The target is the C-type lysozyme inhibitor domain-containing protein from Gluconobacter.

Target sequence: MMKKCSISVLSVLCLATGLAQAAPTGSLKIPLPSGVKVDRQMAVYTCSAQDENAKDLLAALPKNPVTAQYLNAGDISLAVLQIRGQTQVFSNVIAADGAKYTAAQYVWWSKGDEVLFSSAMDDKALVTCRATTKR

Starting binder sequence: SIESFSKEVQEYIYTAIKVAKKYGFKLIGISVEQDDEFRTITLVFKNKKGELVWAVLFVDVATDRVEQVDAVAEDGKNDDIADKIVDPLEELLQ

In silico complex, binder last:
């Protein structure tokens, strides 16, 4: 009759032991051709919704200040930022002005001291992010 | 607390506090976020009008050195103050 007690005790001890382990940190590794140098630059912005239509889009970004990481390696050009608490990698696309990056529905379009942040799923929403002029 | 940071990071923090105070901004908070590569330290400054300026330190996790600094002002109102805060921090990078 009492095998349930023995099993329960062993199960609790196993679970407790497993729960003591620290959570791993994830990363992505992308092999590059020989001789390609990686350039990494951080940028900091203050972002705001242009109007009420953009409040949900603004909520996808962290609270100000918003940090973006720009990675350049040969022809590779990426922007990395947090979207809804998750790391998103934006790929550079061709634009007539500035540097334009896309990930899923999102567009991160850097033009001078200003970034236009938008979503293909909501053409009424625009978030404007500004850096200081010194950069 | 500020004393929990390395001596190098403390120098950046106290430098920013000194300059911000000169222009009527008080430190009201510090936040820390870290991934594999960088520890990002955000200093939050506020003046009596309630206007915000942030100073940001990017610390390389592998070397524990400050690698990059930046500052931004809420709504662009105090961009000149953000520049004045970041300038001496950039001198420390050299």
């Amino acid at each position: 009759m009492m095998k349930k007690c023995s099993i329960s005790v062993l199960s609790v001890l196993c679970l407790a032991t497993g729960l003591a382990q620290a959570a791993p940190t994830g990363s992505l590794k992308i092999p590059l051709p020989s001789g390609v140098k990686v350039d990494r630059q951080m940028a900091v912005y203050t972002c705001s919704a242009q109007d009420e239509n953009a409040k949900d889009l603004l909520a996808a970004l962290p609270k100000n200040p918003v940090t973006a990481q720009y990675l350049n390696a040969g022809d590779i050009s990426l922007a990395v930022l947090q979207i809804r608490g998750q790391t998103q990698v934006f790929s550079n696309v061709i634009a007539a002005d500035g540097a334009k990056y896309t990930a899923a529905q999102y567009v991160w379009w850097s033009k001078g001291d200003e970034v236009l942040f938008s979503s293909a799923m909501d053409d009424k929403a625009l978030v404007t992010c500004r850096a200081t002029t010194k950069r | 607390s500020i004393e929990s940071f390395s001596k190098e990071v403390q120098e950046y923090i106290y430098t920013a506090i000194k300059v911000a105070k000169k222009y009527g901004f008080k430190l009201i908070g510090i936040s820390v976020e870290q991934d594999d590569e960088f520890r990002t330290i955000t200093l939050v400054f506020k003046n009596k009008k309630g206007e915000l300026v942030w100073a940001v330190l990017f610390v390389d996790v592998a070397t524990d050195r400050v690698e990059q600094v930046d500052a931004v002002a809420e709504d662009g109102k105090n961009d000149d103050i953000a520049d004045k805060i970041v300038d001496p921090l950039e001198e420390l990078l050299q």

All structures and binding effects described here are inferred by computation rather than measured.

Q: In the starting binder, the first baseline, Asp70 and Val72 lie on strand 4. Asp70 touches target Val44 and forms a salt bridge with Arg135, while Val72 rests against target Val44, Tyr45 and Thr132. Is D70N+V72F an upgrade?

A: No, it is a large predicted downgrade, and the baseline stays. No reliable bound arrangement emerges. The lost charge, the added bulk or both could be responsible.

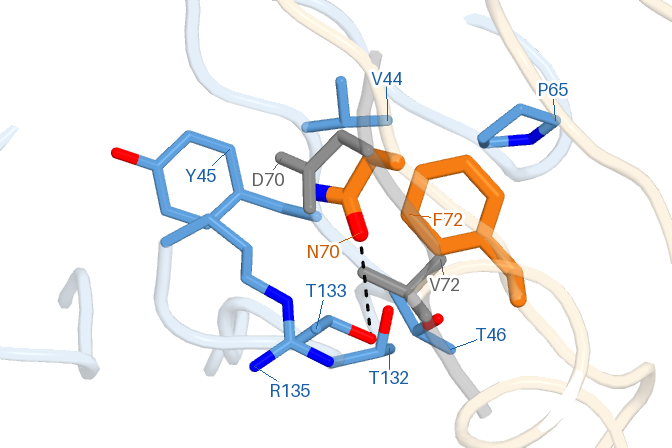
D70N+V72F is shown near target Val44, Tyr45, Thr132 and Arg135, with old side chains gray, new ones orange and target residues blue. Dashes in these pictures mark polar contacts in a single prediction; the text follows the consensus of the predictions, so the two can differ.

Q: Binder loop residue Asp36 touches target Thr25. Does D36E leave the target more firmly bound than the baseline does?

A: No, about as firmly in the prediction, so Asp36 stays. Glu36 only grazes target Gly26 and Ser27, suggesting that a longer acid finds little to hold here.

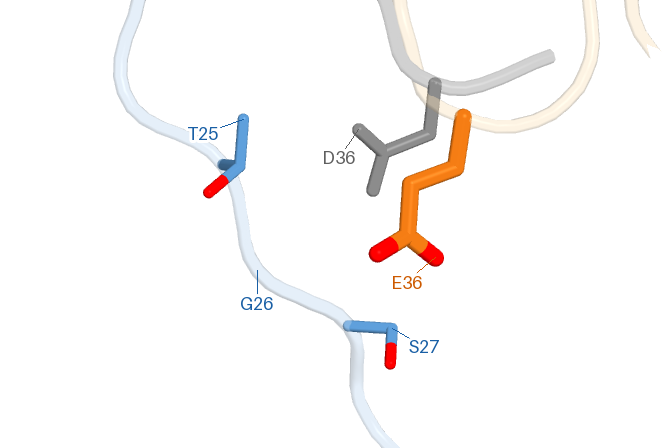
D36E is shown with target Thr25, Gly26 and Ser27.

Q: Asp83, on the binder's second helix, lies against target Lys134. After D83K, how well does this binder bind?

A: The prediction is better than before, and this mutant becomes the baseline. Lys83 merely brushes target Thr132, Thr133 and Lys134, so the contacts do not explain why reversing the charge helps.

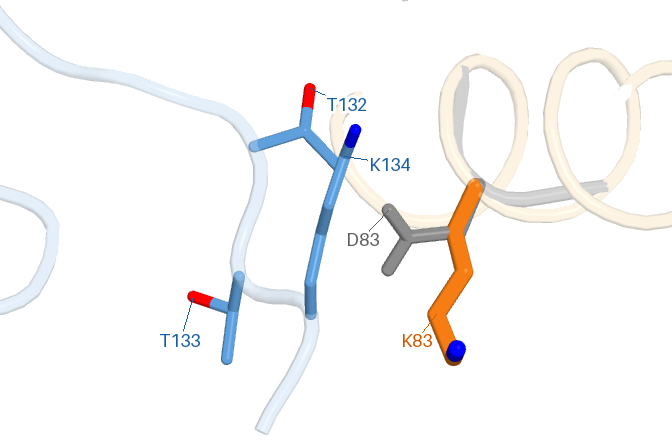
D83K is shown near target Thr132, Thr133 and Lys134, with the old binder overlaid on the new pose.

Q: Val56, on binder strand 3, sits against target Val44. Is V56T an upgrade?

A: No, it is a computed downgrade, and Val56 stays. Thr56 still meets target Val44. Threonine has nearly the shape of valine but trades a methyl for a hydroxyl, which probably suits this nonpolar contact poorly.

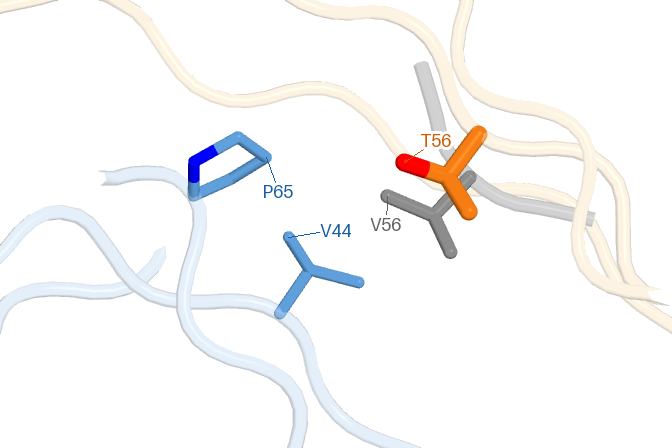
V56T is shown with target Val44 and Pro65.

Q: Gly76, in a binder loop, has no consistent contact with the target. Does G76K give a firmer hold?

A: Yes, the modelled hold is firmer, and G76K joins D83K in the baseline. Lys76 lies against target Arg130, which also gains a hydrogen bond from the backbone of binder Ala73. Binder Gln68 now reaches target Gln41, and binder Lys83 settles against target Thr132. Since lysine and arginine are both positive, the benefit likely comes from packing and the backbone bond.

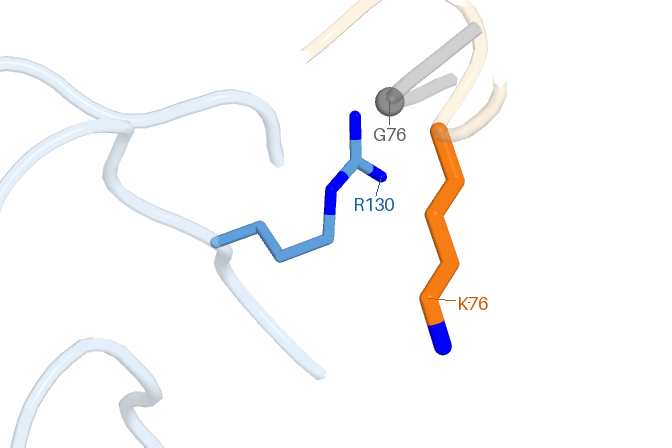
G76K is shown beside target Arg130.

Q: Thr42, on binder strand 2, touches target Pro65. After T42F, how well does the binder bind?

A: It is expected to bind about as well as before, so Thr42 stays. Phe42 reaches target Thr67 as well as Pro65, while binder Gln68 leaves target Gln41. There seems to be room for a ring, but no net reward.

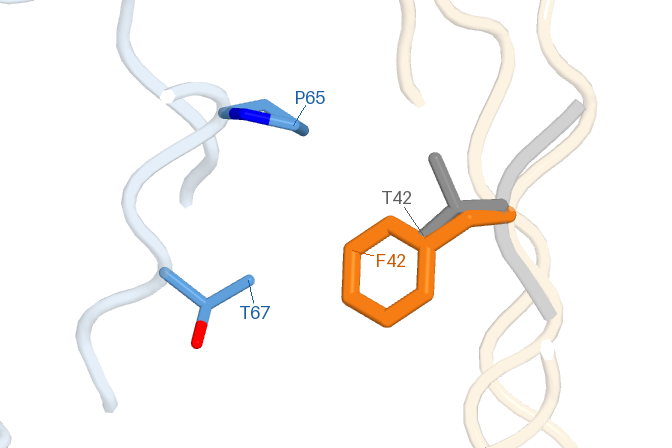
T42F is shown with target Pro65 and Thr67.

Q: Binder loop residue Glu37 forms a salt bridge with target Arg40. Is E37Q an upgrade?

A: No, it is more of a predicted sidegrade and is not kept. Gln37 hydrogen-bonds to the same arginine, suggesting that a full negative charge is unnecessary here.

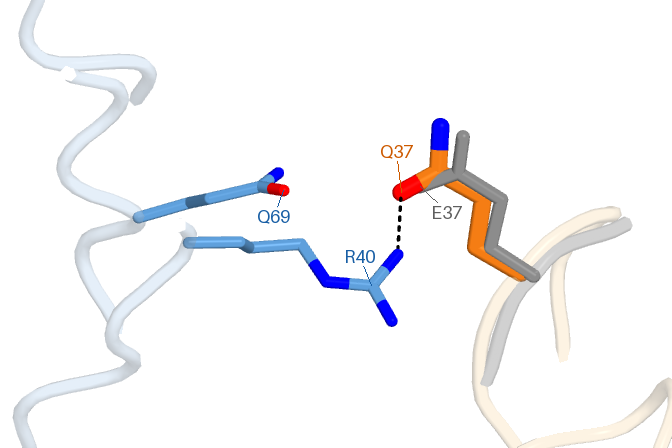
E37Q is shown near target Arg40 and Gln69, with the old binder overlaid on the new pose.

Q: In the baseline, Val72 on strand 4 nestles against target Val44 and Tyr45. Does V72Q leave the target more firmly bound?

A: No, less firmly by computation, so Val72 stays. Gln72 keeps both contacts, adds target Ala131 and Thr132, and hydrogen-bonds to Thr46, Thr132 and the backbone of Arg130 and Thr132. Binder Asp79 takes over from Lys83 against target Thr132, and binder Gln68 leaves target Gln41. The new bonds may not repay the cost of fitting in a longer side chain and stripping water from its amide.

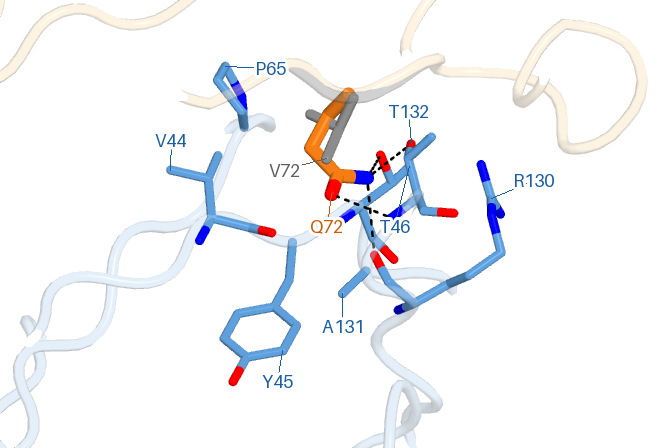
V72Q is shown among target Val44, Tyr45, Thr46, Arg130 and Thr132, with the old binder overlaid on the new pose.

Q: Asp79, on the binder's second helix, makes a salt bridge with target Arg130. After D79Y, how well does the binder bind?

A: It is predicted to bind less well, and Asp79 stays. Tyr79 leans on target Arg130 and Thr132, and binder Lys83 moves from target Thr132 to Thr133. The salt bridge disappears, as do binder Ala73's backbone bond to Arg130 and binder Gln68's contact with target Gln41. Ring packing seems a poor substitute for the polar bonds to Arg130.

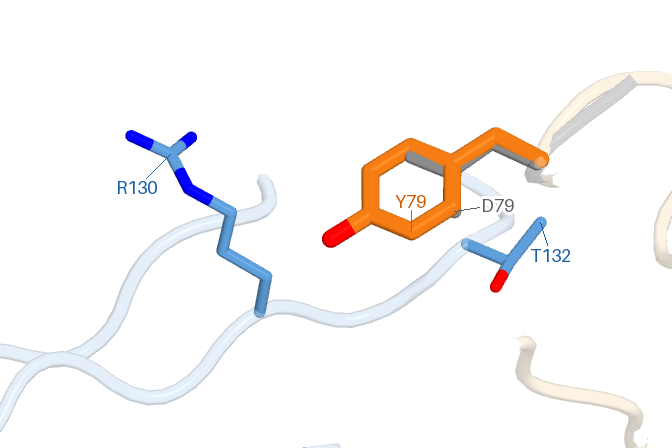
D79Y is shown near target Arg130 and Thr132, with the old binder overlaid on the new pose.

Q: Phe58, on binder strand 3, covers target Met42, Val44 and Thr67. Is F58Y an upgrade?

A: No, it is a modelled downgrade, so Phe58 stays. Tyr58 keeps target Met42 and Thr67 and hydrogen-bonds to the latter, but loses Val44. The binder shifts, bringing its Val72 against target Ala131. Making room for the hydroxyl may pull the interface into a less favorable fit.

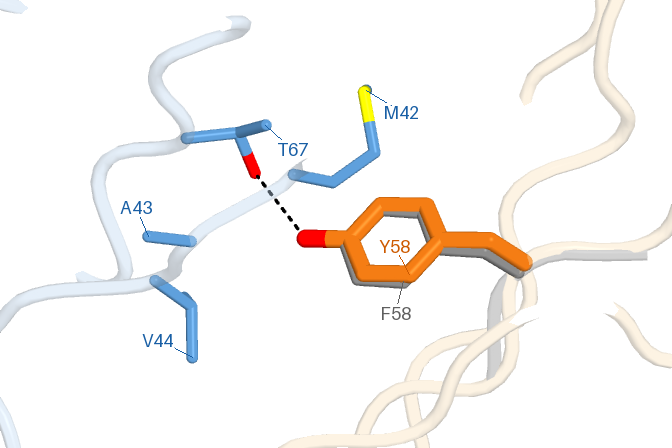
F58Y is shown with target Met42, Val44 and Thr67.

Q: Binder Glu37 pairs with target Arg40 from its loop, and binder Phe58 meets target Met42, Val44 and Thr67 from strand 3. Does E37D+F58L tighten the hold?

A: No, the predicted hold is about as firm, and neither replacement is kept. Asp37 has no lasting target contact, and Leu58 touches only Met42. However, binder Val56 gains target Met42, binder Val72 gains target Ala131, and binder Gln68 hydrogen-bonds to the backbone of target Arg40. These additions may offset the losses.

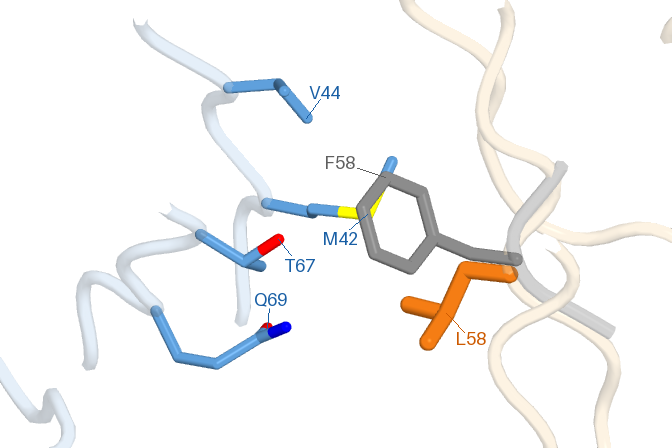
F58L is shown with target Met42, Val44 and Thr67.

Q: Asp60, on binder strand 3, also forms a salt bridge with target Arg40. After D60N, how well does the binder bind?

A: Computed binding is about the same, so Asp60 stays. Asn60 only skims Arg40, and binder Gln68 leaves target Gln41. This bridge appears dispensable, perhaps because binder Glu37 can still partner the arginine.

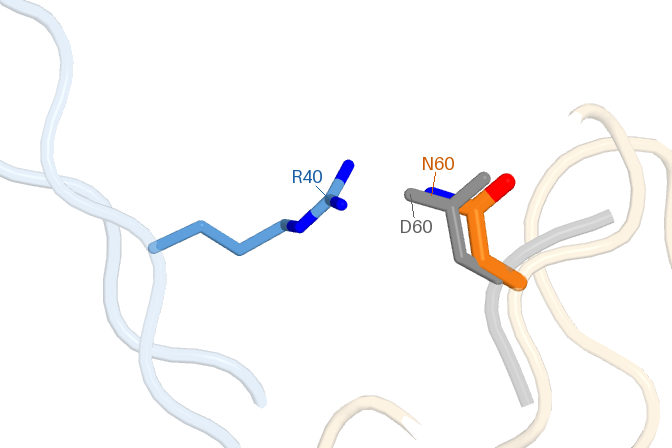
D60N is shown beside target Arg40.

Q: Gln94, at the binder's C-terminus, makes no stable contact with the target. Is Q94L an upgrade?

A: No, the prediction is a sidegrade, and the baseline stands. Leu94 does not engage the target either, which probably explains why its nonpolar side chain makes little difference.

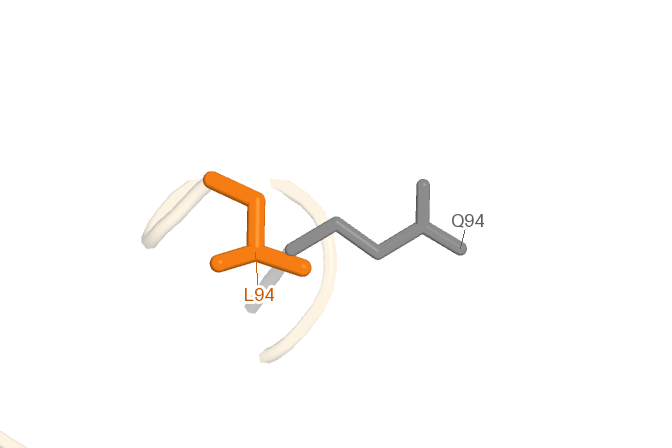
Q94L is shown with no target residue near enough to draw.

Q: Binder Val72 contacts target Val44 and Tyr45 from strand 4. Does V72F on its own leave the target more firmly bound?

A: No, far less firmly in the prediction, and Val72 stays. This mutant cannot be placed reliably on the target. Together with V72Q, it suggests a site too tight for larger side chains. The ring could account for the D70N+V72F result, leaving the effect of D70N unknown.

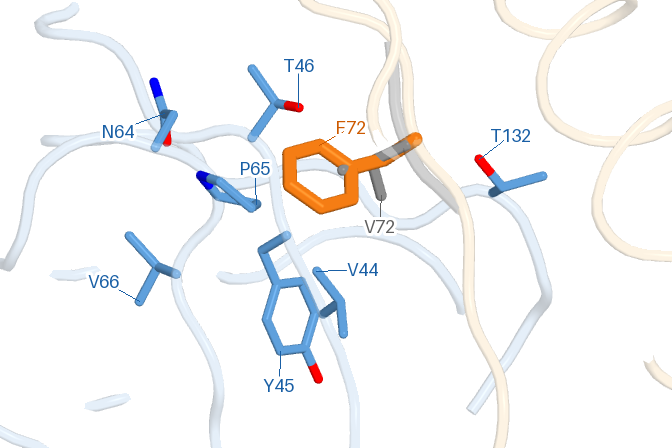
V72F is shown near target Val44, Tyr45, Thr46 and Pro65, with the mutant overlaid on the earlier design's pose.

Q: Phe38, on binder strand 2, touches target Arg40 and Met42, while Val86, on the binder's second helix, has no regular target partner. After F38I+V86L, how well does the binder bind?

A: It is expected to bind better, and both replacements enter the baseline. Ile38 keeps only target Arg40, while Leu86 reaches target Thr132. Leucine's extra length may help, as may isoleucine's preference for strands, but their contributions cannot be separated.

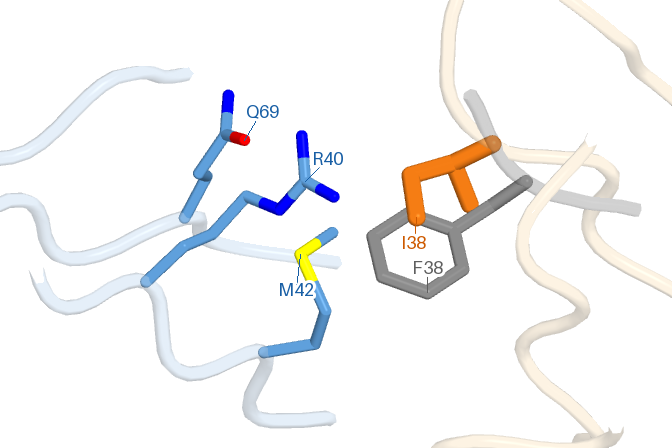
F38I is shown with target Arg40, Met42 and Gln69.

Q: Binder Thr42 on strand 2 touches target Pro65, and binder Ala73 on strand 4 makes backbone hydrogen bonds to target Thr46 and Arg130. Is T42M+A73L an upgrade?

A: No, it is a predicted downgrade and is not kept. Met42 still touches Pro65, but Leu73 retains only the bond to Thr46. Binder Asp79 trades its salt bridge with target Arg130 for contact with Thr132 and a hydrogen bond to the Thr133 backbone. Binder Ala82 replaces Leu86 against target Thr132. As with D79Y, loosening the ties to Arg130 may be the cost, though neither replacement can be blamed alone.

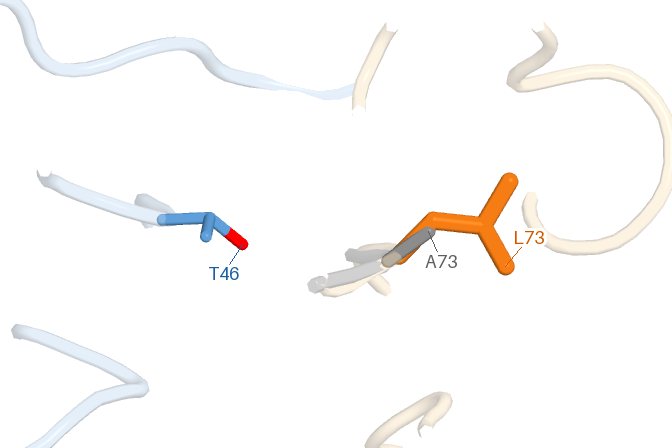
A73L is shown beside target Thr46.

The best design overall carries F38I+G76K+D83K+V86L and is predicted to bind far better than the start.

Its sequence: SIESFSKEVQEYIYTAIKVAKKYGFKLIGISVEQDDEIRTITLVFKNKKGELVWAVLFVDVATDRVEQVDAVAEDKKNDDIAKKILDPLEELLQ

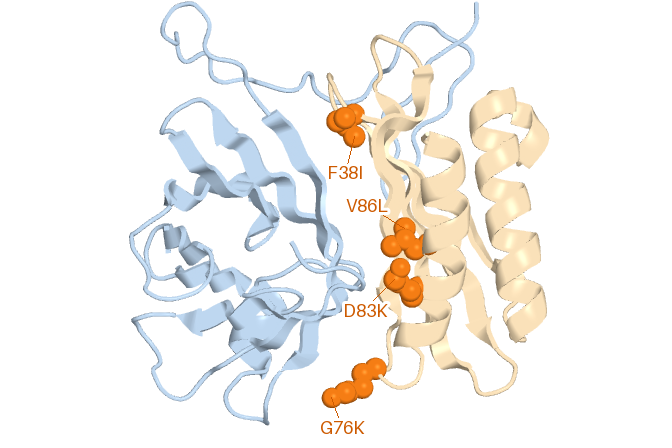
The whole final complex shows the target in pale blue and the binder in pale orange, with side chains that differ from the start as orange spheres.

The predictions favor a binder that lays a nonpolar sheet face over target Met42, Val44, Tyr45 and Pro65, using Trp54, Val56, Phe58 and a compact Val72. Alongside it, binder Gln68, Asp70, Ala71 and Ala73 supply hydrogen bonds involving backbone atoms, and Asp70 pairs with target Arg135. Around target Arg130, they favor lysine at binder position 76, an acid at 79 and an intact backbone bond from Ala73. They also favor binder Lys83 near target Thr132, and Ile38 together with Leu86.

The replacements to avoid, by the same predictions, are larger side chains at binder position 72, added hydroxyls at 56 or 58, tyrosine at 79, and T42M+A73L. Binder positions 36, 37, 60 and 94 tolerate the replacements tried, but show no computed gain from them.